The target was a putative N-acetyltransferase from Euryarchaeota: MIRRCGHRDLGRILEIEAKSFPKSAYNLITFLYFSRLYPDSFLVYEKSGRVCGYIIFDQKNGHILSIAVDPEYRRTGIGREFMREVFAKCGSGWVEVRTKNEVAKAFYKQLGFIVEGVIRGYYNNDDALVMVFQA

The starting design was a 93-residue minibinder: MLTFEEVLEILDESAEKKKPLSDSDLEKVMDFIVDLIRAKDKEKLKEVWKKIRKVNSETVKEFLQGFSQAEKPHPGYGADSEVPDFFKKVFGQ

Predicted starting complex, target first:
């Protein structure tokens, strides 16, 4: 089931983050900042009392800031449940991804995102793909 | 809810002992920092940052990394966060 993230969830979220992004994991300060800025759109998926994944999005426009699912719970529909929440609240969902980040592109494609466009020079030494979730 | 003085005291104690903030104290400091960002209280943010800089180098690194990640919070995210101006100047990117 999907619910709002509480501060007690952050330890488990950090574990999921480290498994999902071992070289670029967000730290506790990043998650604390997001939990205060996006209290209604920083959500966790809980199953049998255990947090299995999280999503952070800007509910003003459907901009997905971060999403991760514990590897042990992947391919069980959790990512799609998160996209349903984004769509229900925002009517759409979108993300920017570095063109060189093959892992993130594959992850979002598996969730049903498609490439909509490119923003040239968006990152220091790379462009950004704009990917949109089609319901 | 902590007062501004209580937050500064937490940071001063950590700096005096050369110890990083506990996770609990970090939560309290971050809650207050976000409140200051929302209130656009630049002067208190500068004071808080001055105290953070005196704690130790690892704590400074963690705060800088955290705000950098929040500004570009995931591969593919734009710089749409409301990070205070002085953090942006420090990164220079």
């Amino acid at each position: 089931m999907i619910r709002r993230c509480g501060h007690r969830d952050l330890g488990r979220i950090l574990e999921i983050e480290a498994k999902s992004f071992p070289k670029s994991a967000y730290n506790l300060i990043t998650f604390l900042y997001f939990s205060r800025l996006y209290p209604d759109s920083f959500l966790v998926y809980e199953k049998s009392g255990r947090v299995c994944g999280y999503i952070i999005f800007d509910q003003k426009n459907g901009h997905i800031l971060s999403i991760a699912v514990d590897p042990e719970y992947r391919r069980t529909g959790i990512g799609r449940e998160f996209m349903r929440e984004v769509f229900a609240k925002c009517g759409s969902g979108w993300v920017e991804v570095r063109t060189k980040n093959e892992v993130a592109k594959a992850f979002y494609k598996q969730l049903g995102f498609i490439v909509e466009g490119v923003i040239r020079g968006y990152y220091n030494n790379d462009d950004a793909l704009v990917m949109v979730f089609q319901a | 809810m902590l007062t501004f003085e209580e937050v500064l005291e937490i940071l001063d104690e950590s700096a005096e002992k050369k110890k990083p903030l506990s996770d609990s104290d970090l939560e309290k400091v971050m809650d207050f920092i976000v409140d200051l960002i929302r209130a656009k209280d630049k002067e208190k943010l500068k004071e808080v940052w001055k105290k953070i800089r005196k704690v130790n180098s690892e704590t400074v690194k963690e705060f800088l990394q955290g705000f950098s990640q929040a500004e570009k919070p995931h591969p593919g995210y734009g710089a749409d966060s409301e990070v205070p101006d002085f953090f942006k100047k420090v990164f220079g990117q």

The site centered on a target helix bearing Leu28, Ile29, Thr30, Leu32, Tyr33 and Arg36. The binder's second helix met it through Leu26, Met30 and Val34, with Asp31 and Asp35 forming salt bridges to target Arg36. Its fourth helix contributed Phe63, Phe67 and Ala70, while Gln69 hydrogen-bonded to the target's Ala25, Asn27 and Thr30. All structures and binding effects here were computed rather than observed.

The first round combined Gly76Tyr and Val83Ile, and binding was expected to decrease relative to the starting design. The binder's loop residue Gly76 had only grazed target Arg98, and Val83 had no lasting contact. The variant could not be placed reliably, leaving the cause open.

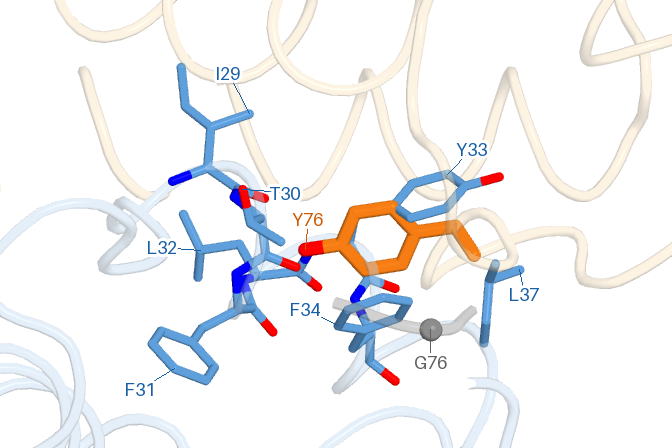
Gly76Tyr, superposed, with target Thr30, Tyr33 and Phe34; old side chains are gray, new ones orange and target residues blue. Dashes in these pictures mark polar contacts in a single prediction; the text follows the consensus of the predictions, so the two can differ.

With Glu62Leu, predicted engagement remained comparable. Leucine kept the backbone hydrogen bond to target Asn27 and added contact with Asn27 and Ile29. The binder shifted, however, and its Leu26 lost Ile29, perhaps cancelling the gain. The swap was not kept.

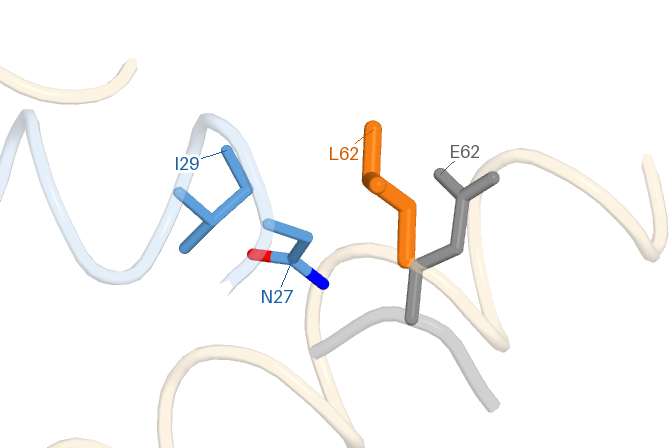
Glu62Leu with target Asn27 and Ile29.

Introducing Val34Ala and Gly76Phe sharply decreased predicted affinity. Val34 had rested against target Tyr33 and Arg36, where alanine would offer less surface. No dependable complex emerged, and either swap could have been responsible.

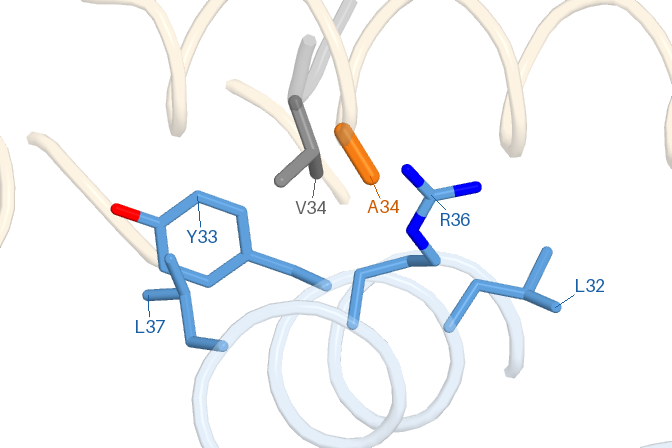
Val34Ala, superposed, with target Tyr33, Arg36 and Leu37.

In this binder, Glu27Asp with Gly76Asn greatly reduced modelled binding. Glu27 had lain along target His7 and Leu32, which the shorter aspartate might not reach. The variant's position was uncertain, and the two effects could not be separated.

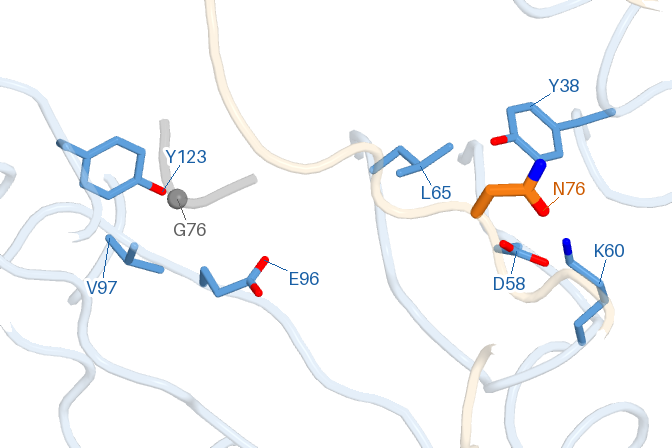
Gly76Asn, superposed, with target Tyr38, Leu65 and Glu96.

The expected effect of Arg38Lys with Gly76Glu was much weaker binding, again without a reliable arrangement. The binder's Arg38 had hydrogen-bonded to the backbone of target Arg36 despite their like charges. Aromatic, polar and acidic replacements for Gly76 had now all accompanied losses. The loop may have needed glycine's backbone freedom, although that position was never changed alone.

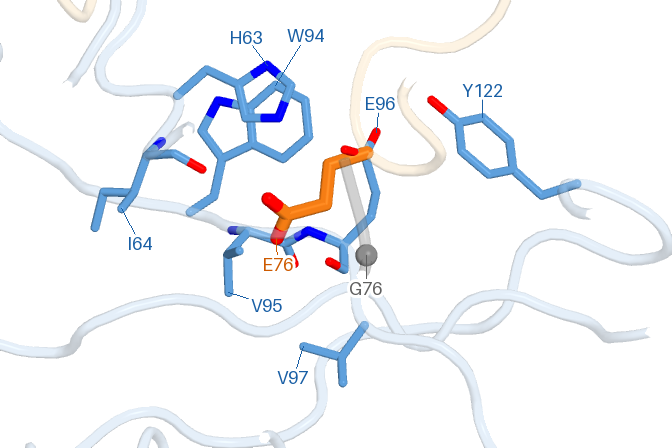
Gly76Glu, superposed, with target Trp94, Glu96 and Tyr122.

With Lys72Glu, binding was expected to fall steeply. Lys72, in the binder's fourth helix, had no persistent target contact, so contacts did not explain why reversing its charge left the complex unresolved.

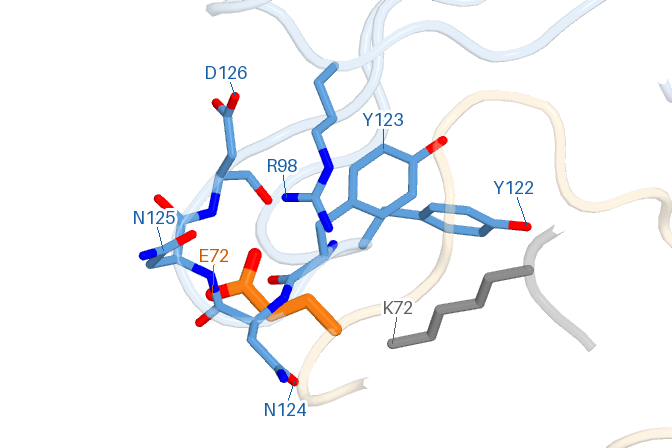
Lys72Glu, superposed, with target Arg98, Tyr122 and Asp126.

Predicted engagement was greatly reduced by Ala70Gly. The alanine methyl had nestled against target Tyr33 and Phe34. Glycine removes that group and tends to loosen helices, and either effect could explain why no convincing complex remained.

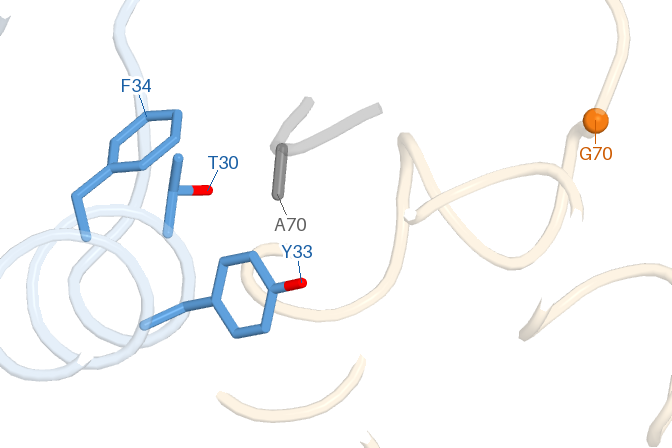
Ala70Gly, superposed, with target Thr30, Tyr33 and Phe34.

Introducing Ala79Ile also lowered predicted affinity sharply, leaving the binder's placement in doubt. This loop alanine had made no regular contact with the target. A bulky, branched side chain may have disturbed the loop itself.

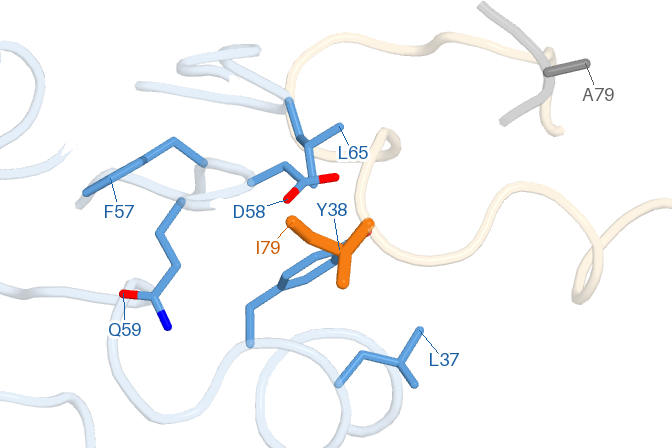
Ala79Ile, superposed, with target Leu37, Tyr38 and Leu65.

Asp23Phe together with Ala70Ile boosted modelled binding. Asp23 had scarcely reached target Leu28, whereas phenylalanine lay against both Leu10 and Leu28, a natural setting for a nonpolar ring. Ile70 met target Thr30 and Tyr33 in place of alanine's Tyr33 and Phe34. The binder moved, losing the Asp31 salt bridge, the Arg38 hydrogen bond and Pro73's contact with target Leu65. Added hydrophobic contact plausibly outweighed these losses, though neither swap could be credited alone. This became the best design so far.

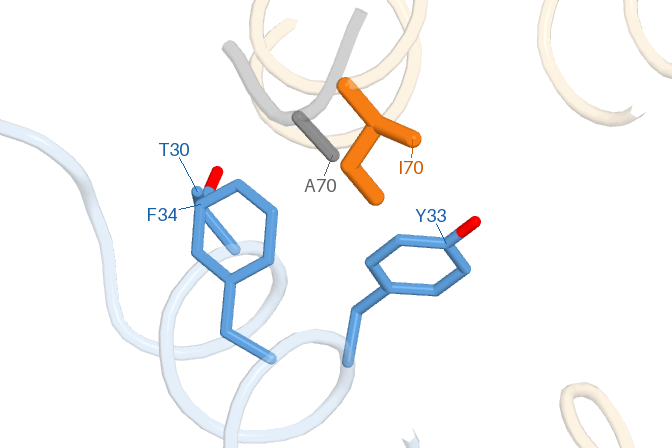
Ala70Ile with target Thr30, Tyr33 and Phe34.

The expected effect of Tyr77Asn on that design was neither stronger nor weaker binding. The loop tyrosine had leaned on target Trp94, while asparagine found no stable partner as the binder shifted. The aromatic contact appeared dispensable, but the swap was not adopted.

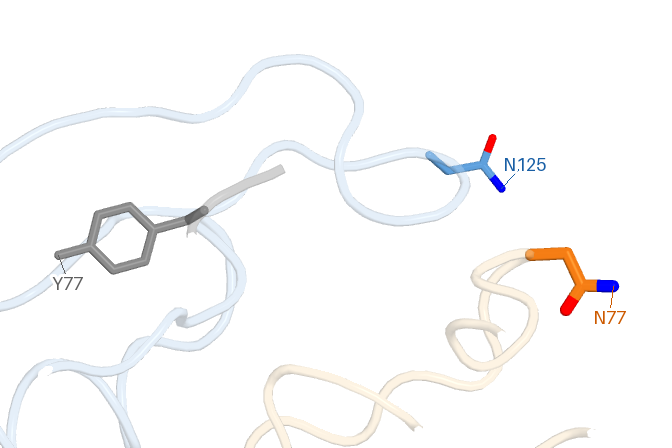
Tyr77Asn, superposed, with target Asn125.

With Phe67Arg and His74Gln, binding was expected to drop far below the best design so far. By then Phe67 had no steady partner, and His74 only skimmed target His63, Glu96 and Tyr122. A charge replacing phenylalanine may have upset the binder's own packing, but the variant could not be positioned reliably, and neither swap was isolated.

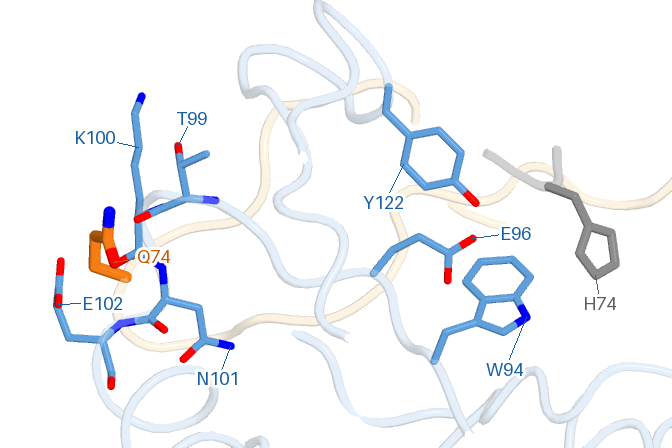
His74Gln, superposed, with target Trp94, Glu96 and Tyr122.

Predicted engagement was reduced by Phe63Tyr. Both rings sat against target Ile29, so no lost contact accounted for the decline. The added hydroxyl may have been costly to bury in nonpolar surroundings.

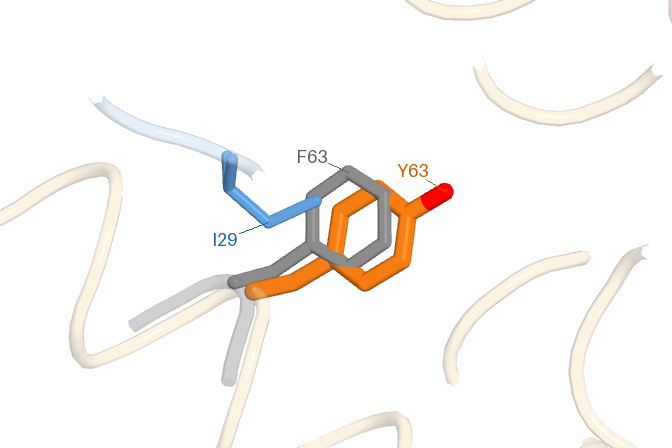
Phe63Tyr with target Ile29.

Introducing Ala79Gly left predicted affinity essentially unchanged, and alanine was retained. The binder shifted, but neither residue held a target contact. Set beside the earlier isoleucine result, this suggested a loop position that tolerated small residues better than bulky ones.

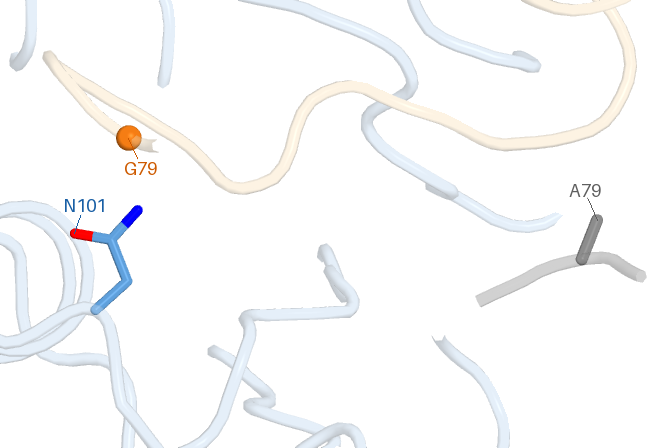
Ala79Gly, superposed, with target Asn101.

Gln65Glu with Pro75Gln did not appreciably alter modelled binding. The binder's Gln65 had brushed target Ala25 and Asn27, and glutamate brushed only Asn27. Gln75 gave up proline's contact with target Ile119 as the complex rearranged. These contacts seemed peripheral, and neither swap was carried forward.

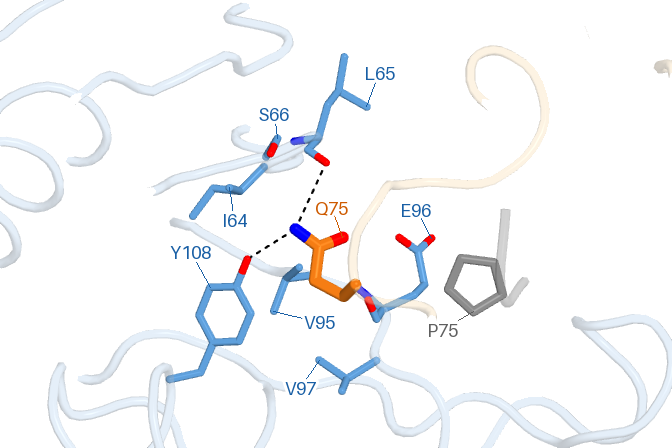
Pro75Gln, superposed, with target Leu65, Ser66 and Glu96.

The expected effect of Val34Phe with Ile70Asn was far weaker binding, with no trustworthy complex. Val34 had fitted against target Tyr33, Arg36 and Leu37, and Ile70 against Thr30 and Tyr33. Crowding at the first position, polarity at the second, or both could have been responsible.

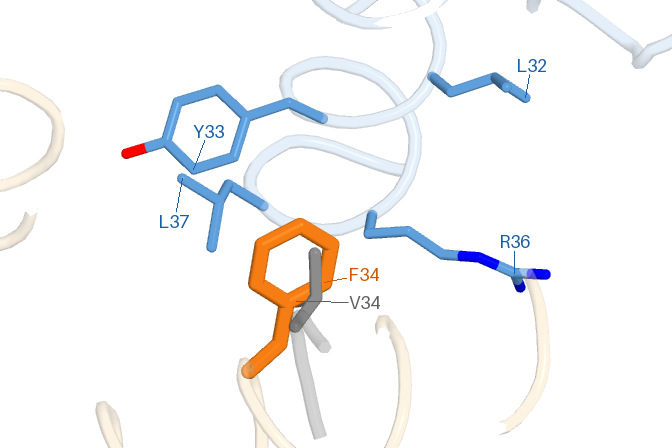
Val34Phe with target Tyr33, Arg36 and Leu37.

With Asp31Tyr and Pro73Lys, binding was expected to increase. Asp31 had by then only glancing contact with target His7 and Arg36. Tyrosine lay against Leu32 and Arg36 and hydrogen-bonded to Ser35, suiting a partly polar patch. Lys73 traded proline's contact and backbone hydrogen bond with target Tyr122 for contact with Leu65 and a hydrogen bond to its backbone. In the shifted complex, binder His74 also reached Leu65 and Pro75 reached Tyr122, while Gln69 lost its packing against Thr30. Both swaps were kept, their separate contributions unknown.

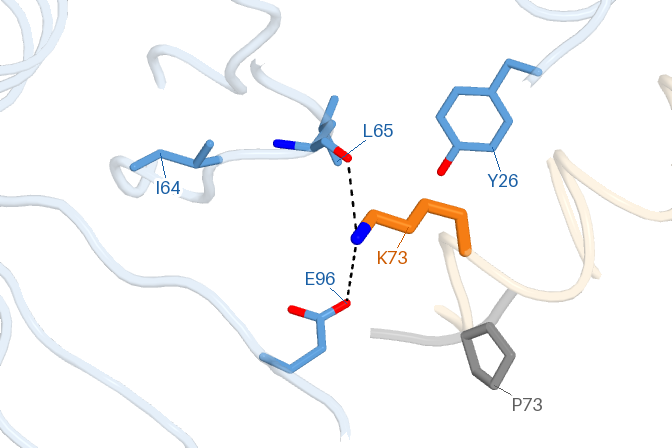
Pro73Lys, superposed, with target Tyr26, Leu65 and Glu96.

Predicted engagement improved further with Val34Thr, which was also kept. Threonine, shaped much like valine, retained the contacts with target Tyr33, Arg36 and Leu37. Elsewhere, binder Gln65 gained Asn27, Gln69 regained Thr30, and His74 left Leu65 and hydrogen-bonded to Tyr33. The benefit may therefore have come from a subtle resettling of the interface.

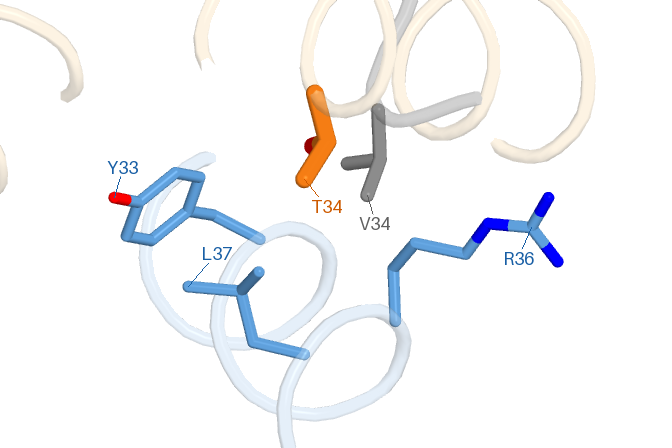
Val34Thr with target Tyr33, Arg36 and Leu37.

The best design overall carried Asp23Phe, Asp31Tyr, Val34Thr, Ala70Ile and Pro73Lys. It was predicted to bind far better than the start, with a confidently modelled interface.

Its sequence was: MLTFEEVLEILDESAEKKKPLSFSDLEKVMYFITDLIRAKDKEKLKEVWKKIRKVNSETVKEFLQGFSQIEKKHPGYGADSEVPDFFKKVFGQ

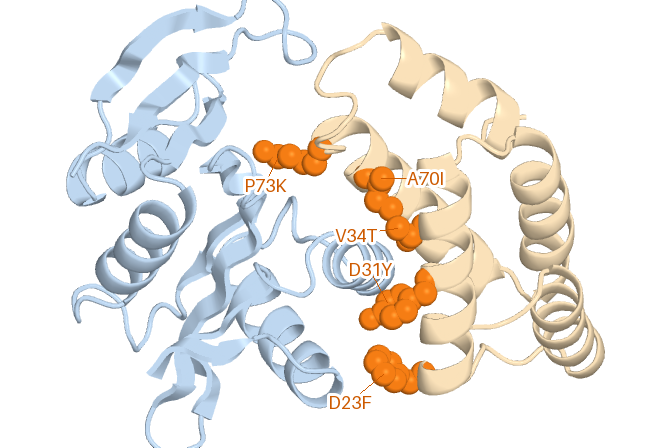
The final complex, with the target pale blue, the binder pale orange and changed side chains as orange spheres.

For this target, the predictions favored nonpolar coverage of Leu10, Leu28, Ile29, Leu32 and Tyr33, supplied by the binder's Phe23, Leu26, Met30, Phe63 and Ile70. Compact, branched Thr34 suited the spot beside target Tyr33 and Leu37, and Tyr31 offered both a ring and a hydroxyl near Leu32 and Ser35. Polar contacts framed this core: Gln69 bonded to target Ala25, Asn27 and Thr30, His74 to Tyr33, Asp35 to Arg36 and, in the final model, Lys73 to Glu96. The backbones of binder Glu62 and Gly66 also bonded to target Asn27 and Thr30.

The predictions disfavored tyrosine at binder position 63, glycine at 70, glutamate at 72 and isoleucine at 79. Less certainly, because the evidence came from paired swaps, they favored keeping Gly76 and avoiding much smaller or larger side chains at 34.